Substitutions in a minibinder against a DUF3572 domain-containing protein

The binder covered a mostly helical surface of a DUF3572 domain-containing protein from a Hyphomicrobiales bacterium, where alanines, serines and larger hydrophobic side chains lay between acidic residues. Two helices of the 74-residue minibinder rested against this surface. All structures and outcomes here were computed, and no affinity was measured.

Target: MKVVNRLKVPRTKSGLNFQEAETVGAAGFSFLASEPEYFSRFASITGIDLSDVAETAGTREFLGGVLEYLMNDESLLLSFCQNNNFQPASVRSAQLILSGNNSEH

Starting design: SPEEKLLIILMPIFFDLIIRLFRRAEKNPRLREFLIDLLDDYGEDVAKKMTPEDKKEEKKRHDKFIKELEKEAD

A model of the two together, with the target as the first chain:
């Protein structure tokens, strides 16, 4: 596994922007999708059908769900954060942004 | 194998996600660089779980895809 410099996120009071949150979500998907055991468990627990993944993977709801899943498994969250050099607080911020903490227009 | 079958199904889905995010990040080279690195890491991790034959083929596709993204960034 090649670990490179990860997303440098501004640590302002406003936190991540939406594009940055999507990128954290994509990293979460990469983490789950690169390991068959991880993805199978994710799909089983969340009830996601593989056919739905193809249509929904780019949506804020899907990416938010990925991060929510990671945040509910402390050991998995810490592994994810170490692999991507994220702070858990940044993952929480991204999850809140993606899950609808900001309203649709 | 079932594990390889799952990875093969997920790979194009992940590539499509990365392409969409990459295009949206046109004015943010830091995000574009992260997305390329993420795709490279994903491909390396997935390759470790494949047979030697499938590993070679998927790495060729992955490398070609990364080069295409890097051309778009330039």
């Amino acid at each position: 596994m090649k670990v490179v410099n990860r997303l440098k996120v501004p640590r302002t009071k406003s936190g991540l922007n939406f594009q940055e949150a999507e990128t954290v979500g994509a990293a979460g998907f990469s983490f789950l999708a690169s390991e068959p055991e991880y993805f199978s468990r994710f799909a089983s627990i969340t009830g996601i059908d593989l056919s739905d993944v193809a249509e929904t993977a780019g949506t804020r709801e899907f990416l938010g769900g990925v991060l929510e899943y990671l945040m509910n498994d402390e050991s998995l969250l810490l592994s994810f954060c170490q692999n991507n050099n994220f702070q858990p607080a940044s993952v929480r911020s991204a999850q809140l942004i993606l899950s609808g903490n900001n309203s649709e227009h | 194998s079932p594990e390889e079958k799952l990875l093969i199904i997920l790979m194009p889905i992940f590539f499509d996600l990365i392409i969409r995010l990459f295009r949206r990040a046109e004015k943010n080279p830091r995000l574009r660089e992260f997305l390329i690195d993420l795709l490279d890491d994903y491909g390396e991790d997935v390759a470790k779980k494949m047979t030697p034959e499938d590993k070679k083929e998927e790495k060729k596709r992955h490398d070609k895809f990364i080069k295409e993204l890097e051309k778009e960034a330039d």

Each round made substitutions in the template, the best design up to that point, and was compared with it.

In round 1, F14L/D41R raised predicted affinity. In the first helix, Leu14 kept the phenylalanine's contacts with target Phe29 and Ser30 and added Ala33. In the second, Arg41 exchanged the aspartate's salt bridge to target Arg6 for a hydrogen bond to Asn84. Leucine may have fitted the surface more closely, but neither substitution was tested alone. This variant became the template.

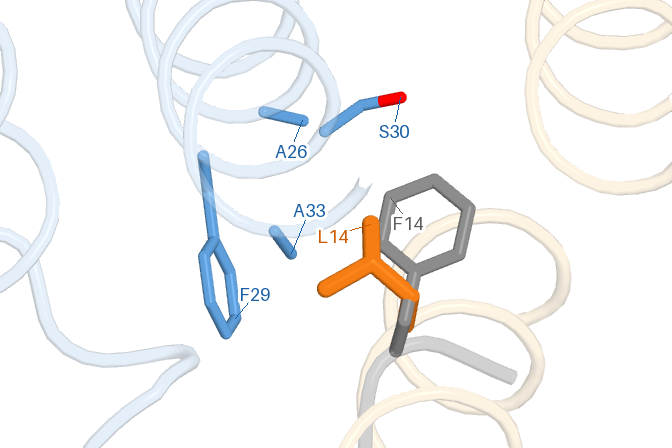
F14L near target Ala26, Phe29, Ser30 and Ala33, with the old side chain gray, the new one orange and target residues blue. Here and below, any dashes link polar atoms that lie close in one sampled model; a bond that most other predictions lack is treated as absent in the text.

Round 2 assessed K5Q/R24K, whose predicted binding was on par with the template's. Binder position 5 had no lasting contact either way. Lys24 preserved the arginine's salt bridge to target Glu22 and the backbone hydrogen bond with Gln19, suggesting that either positive side chain served. The template was kept.

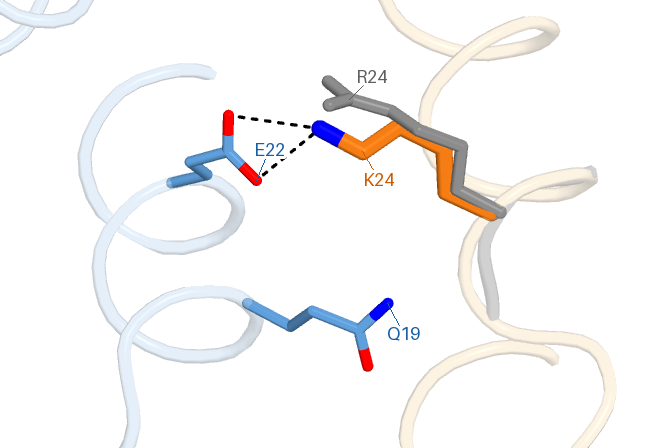
R24K beside target Gln19 and Glu22.

In round 3, E3D/R24I/D37S was expected to weaken binding greatly. The model could not place this binder reliably. Isoleucine could not form a salt bridge with target Glu22, a plausible cause, though Asp3 also shortened a side chain that had rested on target Pro36. Binder Asp37 had lacked a regular partner.

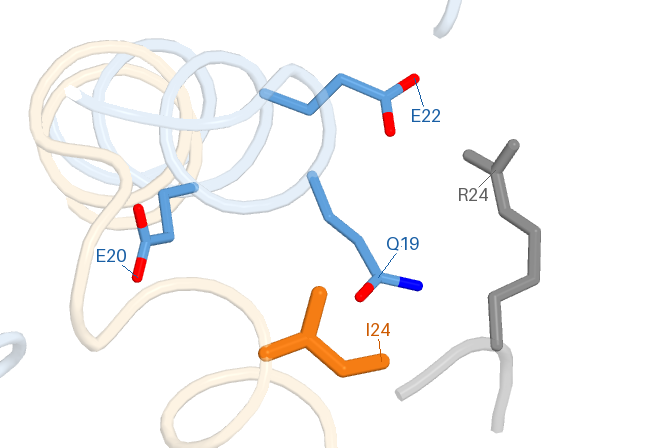
R24I overlaid on the template's pose, with target Gln19, Glu20 and Glu22.

Round 4's R24K/E33P, set against the template, was a far weaker predicted binder. Its placement was uncertain. Lys24 had been tolerated earlier and binder Glu33 only grazed the target, so proline probably did the damage by disrupting the second helix.

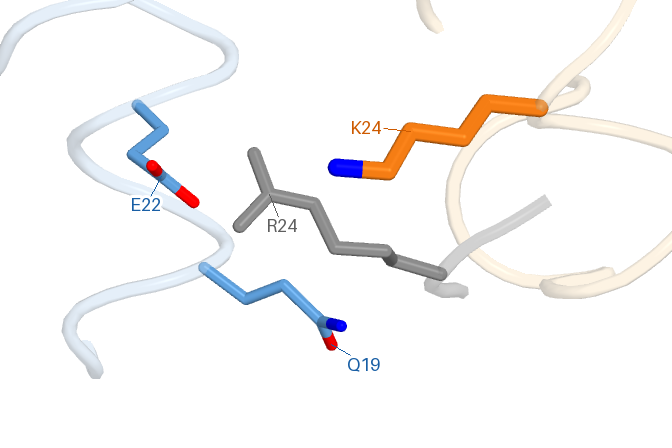
R24K overlaid on the template's pose, with target Gln19 and Glu22.

In round 5, E3Q/F34R/R41K sharply lowered predicted affinity. No dependable complex emerged. Binder Phe34 had nestled against target Thr23, Ala27 and Phe86, a largely nonpolar site likely to disfavor arginine's charge. The other substitutions altered residues touching target Pro36 and Asn84 and may have contributed.

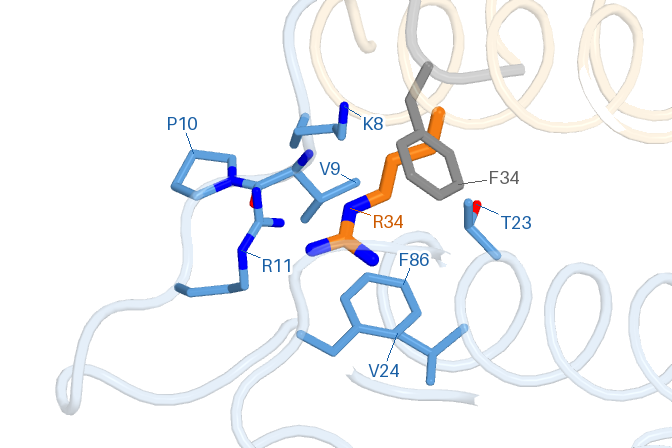
F34R overlaid on the template's pose, near target Thr23, Val24 and Phe86.

Round 6 tested E3V/L6W/L38Y, and its modelled binding was much weaker. The binding position was left unresolved. In the template, Leu6 lay against target Pro36, Phe39 and Leu50, and Leu38 against Ala27 and Ser30. Large rings may have crowded both sites, while Val3 changed another contact with target Pro36.

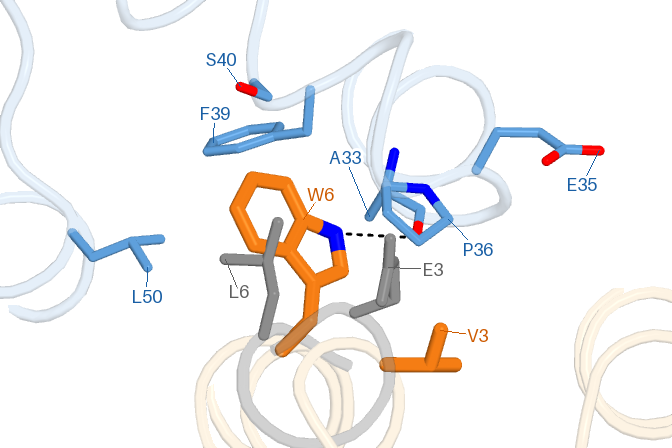
L6W and E3V near target Pro36, Phe39 and Leu50.

In round 7, L10A/K49R was predicted to weaken binding. Binder Leu10 had covered target Ala33 and Phe39, whereas alanine only brushed Ala33. Arg49 retained the lysine's hydrogen bond to the target Ser34 backbone and its salt bridge to Glu35, and added packing on Pro36. The lost hydrophobic bulk at position 10 was the likelier cause.

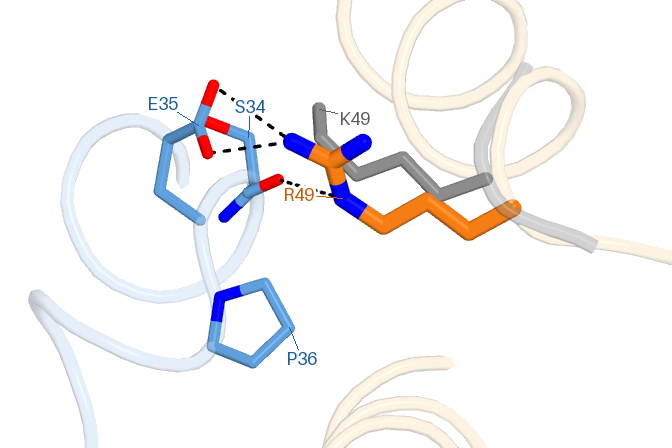
K49R beside target Ser34, Glu35 and Pro36.

Round 8's I9F/I19L/Y42H was a far stronger predicted binder than the template. His42, in the second helix, kept the tyrosine's packing on target Ser30, Ala33 and Ser34 and added hydrogen bonds to Ser30, including its backbone. A compact polar ring plausibly suited this serine-rich patch. Phe9 touched target Leu50 as isoleucine had, and position 19 stayed out of steady contact. The shares of the gain were not separated, and all three substitutions entered the new template.

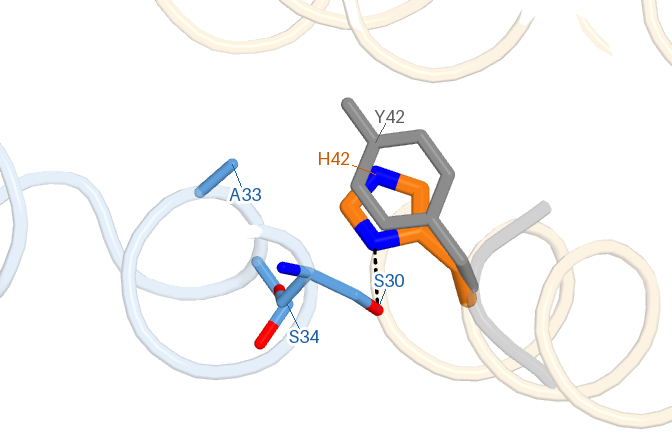
Y42H beside target Ser30, Ala33 and Ser34.

In round 9, L7R/R24E cut predicted affinity severely. The model found no convincing arrangement. Binder Leu7 had leaned on target Ser34 and Pro36, where arginine may have fitted poorly. Glu24 reversed the charge facing target Glu22, presumably turning attraction into repulsion.

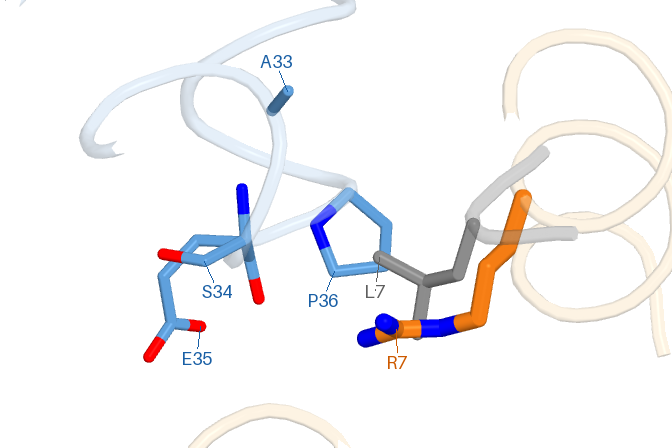
L7R overlaid on the template's pose, with target Ala33, Ser34, Glu35 and Pro36.

Round 10 assessed R24K/H42F/T51E, whose computed binding fell far below the template's. Lys24 kept its partners, and binder loop position 51 had none before or after. Phe42 still lay on target Ala33 and Ser34 but lost both the packing and the hydrogen bonds at Ser30, which pointed to the value of histidine's ring nitrogens.

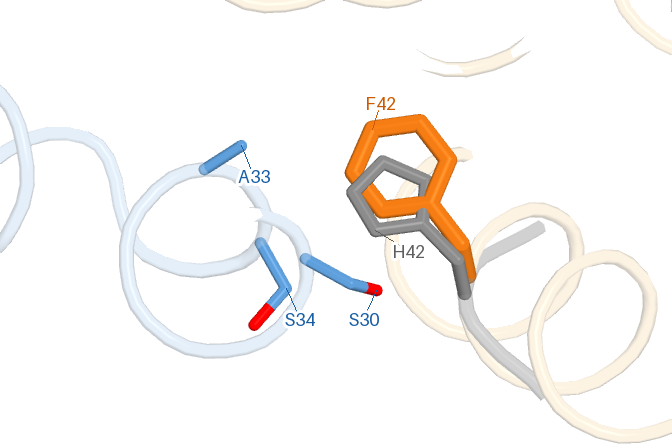
H42F beside target Ser30, Ala33 and Ser34.

In round 11, R24K/R30E was expected to leave binding about unchanged. Lys24 again held target Gln19 and Glu22. Binder Arg30 had no consistent partner and Glu30 merely skimmed target Arg6, so this charge reversal apparently lay too far out to matter. The round 8 template stayed.

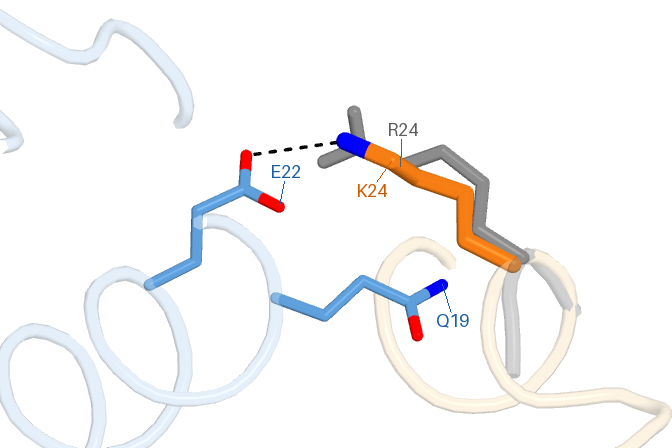
R24K with target Gln19 and Glu22.

Round 12's I13M/R41T/H42N, against that template, was a much weaker predicted binder. Met13 retained the isoleucine's contacts with target Phe29, Val53 and Ala54, but Thr41 lost the bond to Asn84. Asn42 kept the hydrogen bonds to target Ser30 yet gave up the ring's packing. Hydrogen bonding alone may have been insufficient there, though the loss at position 41 clouded that reading.

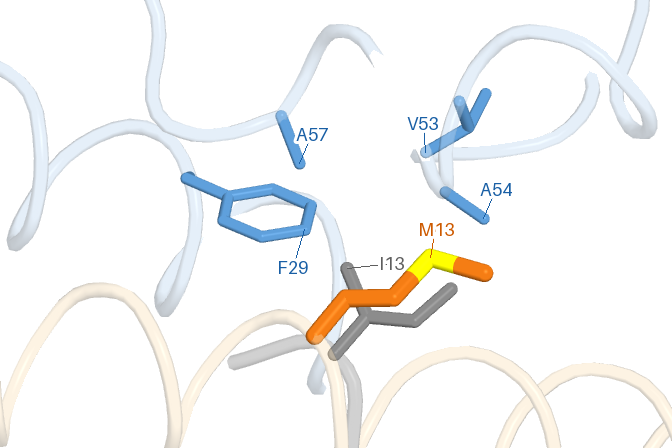
I13M among target Phe29, Val53, Ala54 and Ala57.

In round 13, L14P/N28D/F34Y greatly lowered predicted affinity. The binder had no trustworthy placement. Proline probably distorted the first helix where Leu14 had met target Phe29 and Ser30. Tyr34 added a hydroxyl where phenylalanine had packed among target Val4, Leu7, Thr23, Ala27 and Phe86. Binder Asn28, in a loop, had only grazed target Gln19.

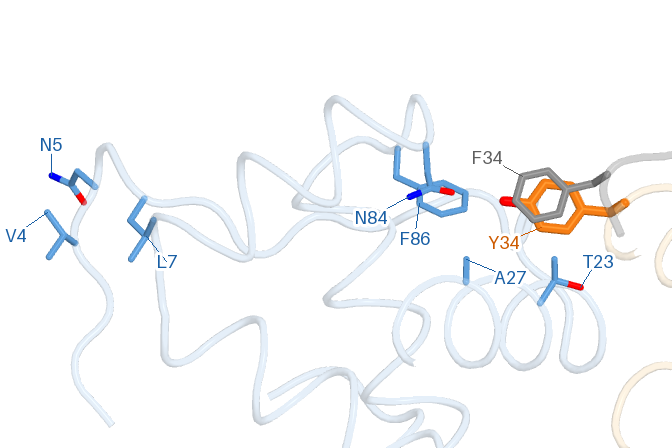
F34Y near target Val4, Leu7, Thr23, Ala27 and Phe86.

Round 14 tested I13W/E33L, and its predicted binding was far weaker. Trp13 kept target Ala54 but lost Phe29 and Val53. The binder shifted, and its Leu6 left target Phe39 and Leu50, suggesting that tryptophan was too large for the site. Leu33 also dropped the glutamate's contact with target Val3.

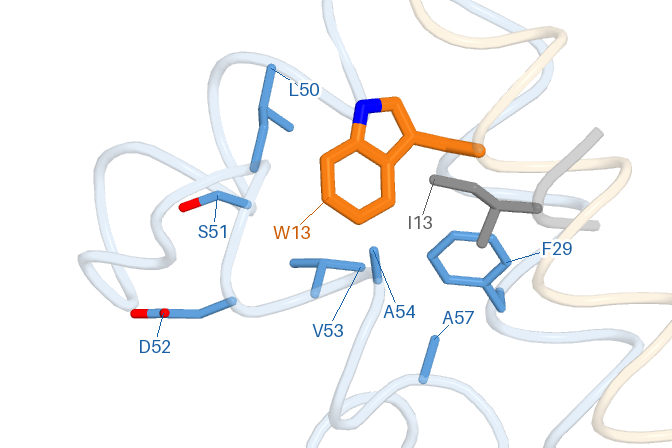
I13W near target Phe29, Leu50, Val53 and Ala54.

In round 15, E33D/L35F/L38M was predicted to weaken binding. In the second helix, the shorter Asp33 lost target Val3, and Met38 kept Ala27 and Ser30 but lost Ala26. Phe35 settled on target Thr23, which leucine had hardly reached. Farther along, binder Lys49 lost its hydrogen bond to target Ser34. These small losses may together have outweighed the added packing.

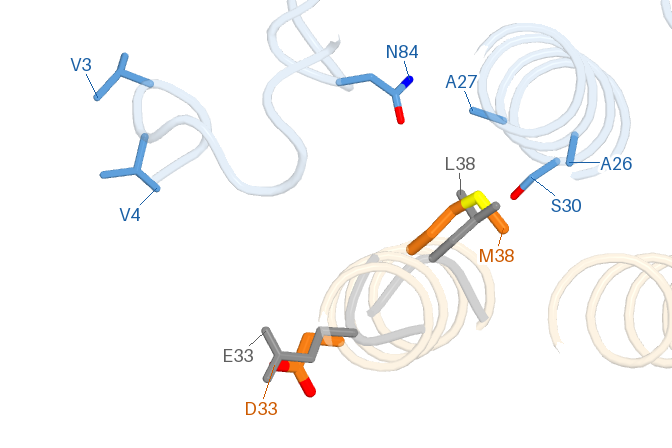
L38M and E33D near target Val3, Ala26, Ala27 and Ser30.

Round 16's L10E/R30Q was a far poorer predicted binder than the template. No reliable docking was obtained. Binder position 30 had already tolerated glutamate, so the likelier problem was Glu10, which put a charge where leucine had covered nonpolar target Ala33 and Phe39.

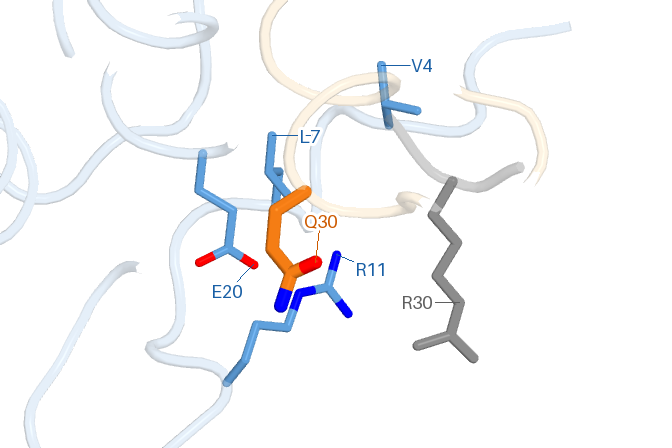
R30Q overlaid on the template's pose, with target Val4, Leu7, Arg11 and Glu20.

In round 17, I13V/R24K/H42F lowered predicted affinity by a wide margin. The smaller Val13 still reached target Phe29, Val53 and Ala54, and Lys24 kept its bonds. Phe42 again lost target Ser30, as in round 10, strengthening the suspicion that H42F was costly.

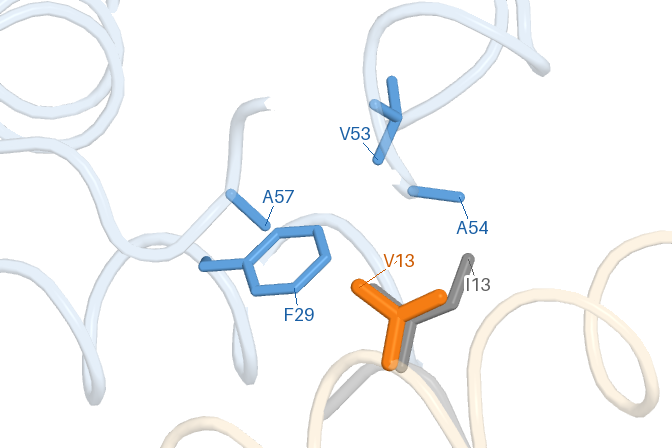
I13V among target Phe29, Val53, Ala54 and Ala57.

Round 18 assessed L10I/L21E/R30F, whose modelled binding was much weaker. Ile10 touched target Phe29 instead of Ala33 and Phe39, perhaps because its branching altered the fit. Glu21 lost the leucine's packing on target Glu22 and may have been repelled by it. Phe30 only skimmed target Arg6.

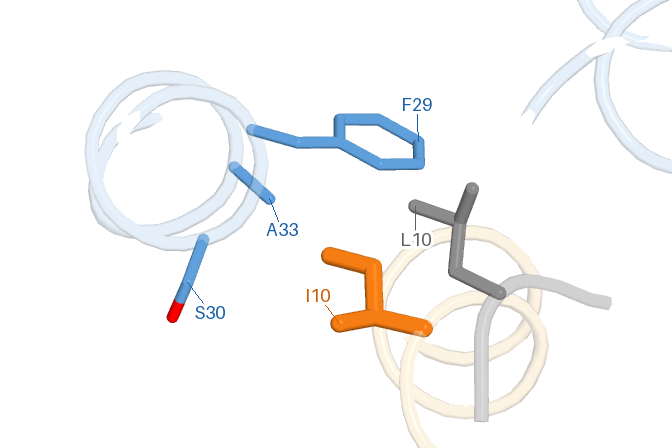
L10I near target Phe29, Ser30 and Ala33, with the template overlaid on the variant's pose.

The best design was the round 8 variant, carrying I9F/F14L/I19L/D41R/Y42H. It had a confidently modelled interface and was predicted to bind far more strongly than the start.

Final design: SPEEKLLIFLMPILFDLILRLFRRAEKNPRLREFLIDLLDRHGEDVAKKMTPEDKKEEKKRHDKFIKELEKEAD

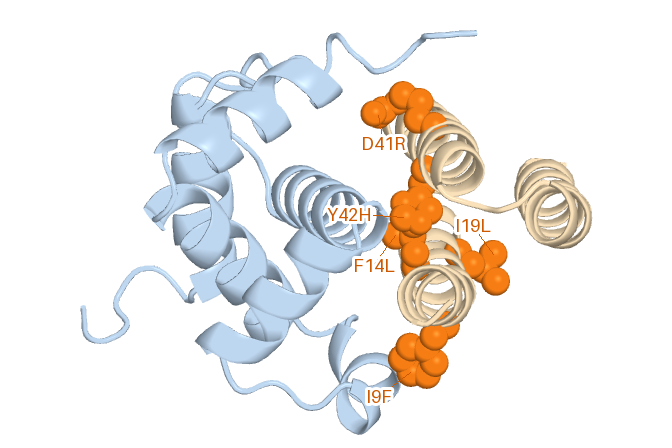
The final complex, with the target pale blue, the binder pale orange and side chains that differ from the start as orange spheres.

Although substitutions were always tested in groups, the predictions favored a consistent pattern. The binder's first helix laid medium-sized hydrophobic side chains (Leu6, Leu7, Leu10, Ile13, Leu14 and Leu17) over the target surface around Phe29, Ala33, Pro36 and Phe39, with Phe9 on target Leu50. A positive residue at binder position 24, arginine or lysine, faced target Glu22. On the second helix, the predictions favored Phe34 in the nonpolar site by target Phe86, Leu38 over target Ala26 and Ala27, Arg41 reaching target Asn84, and Lys49 paired with target Glu35. At position 42 they favored histidine, which both packed against and hydrogen-bonded to target Ser30. They disfavored variants with proline in either helix, new charges at hydrophobic contacts, tryptophan at binder position 6 or 13, anything tried in place of Leu10, or loss of the positive charge at position 24.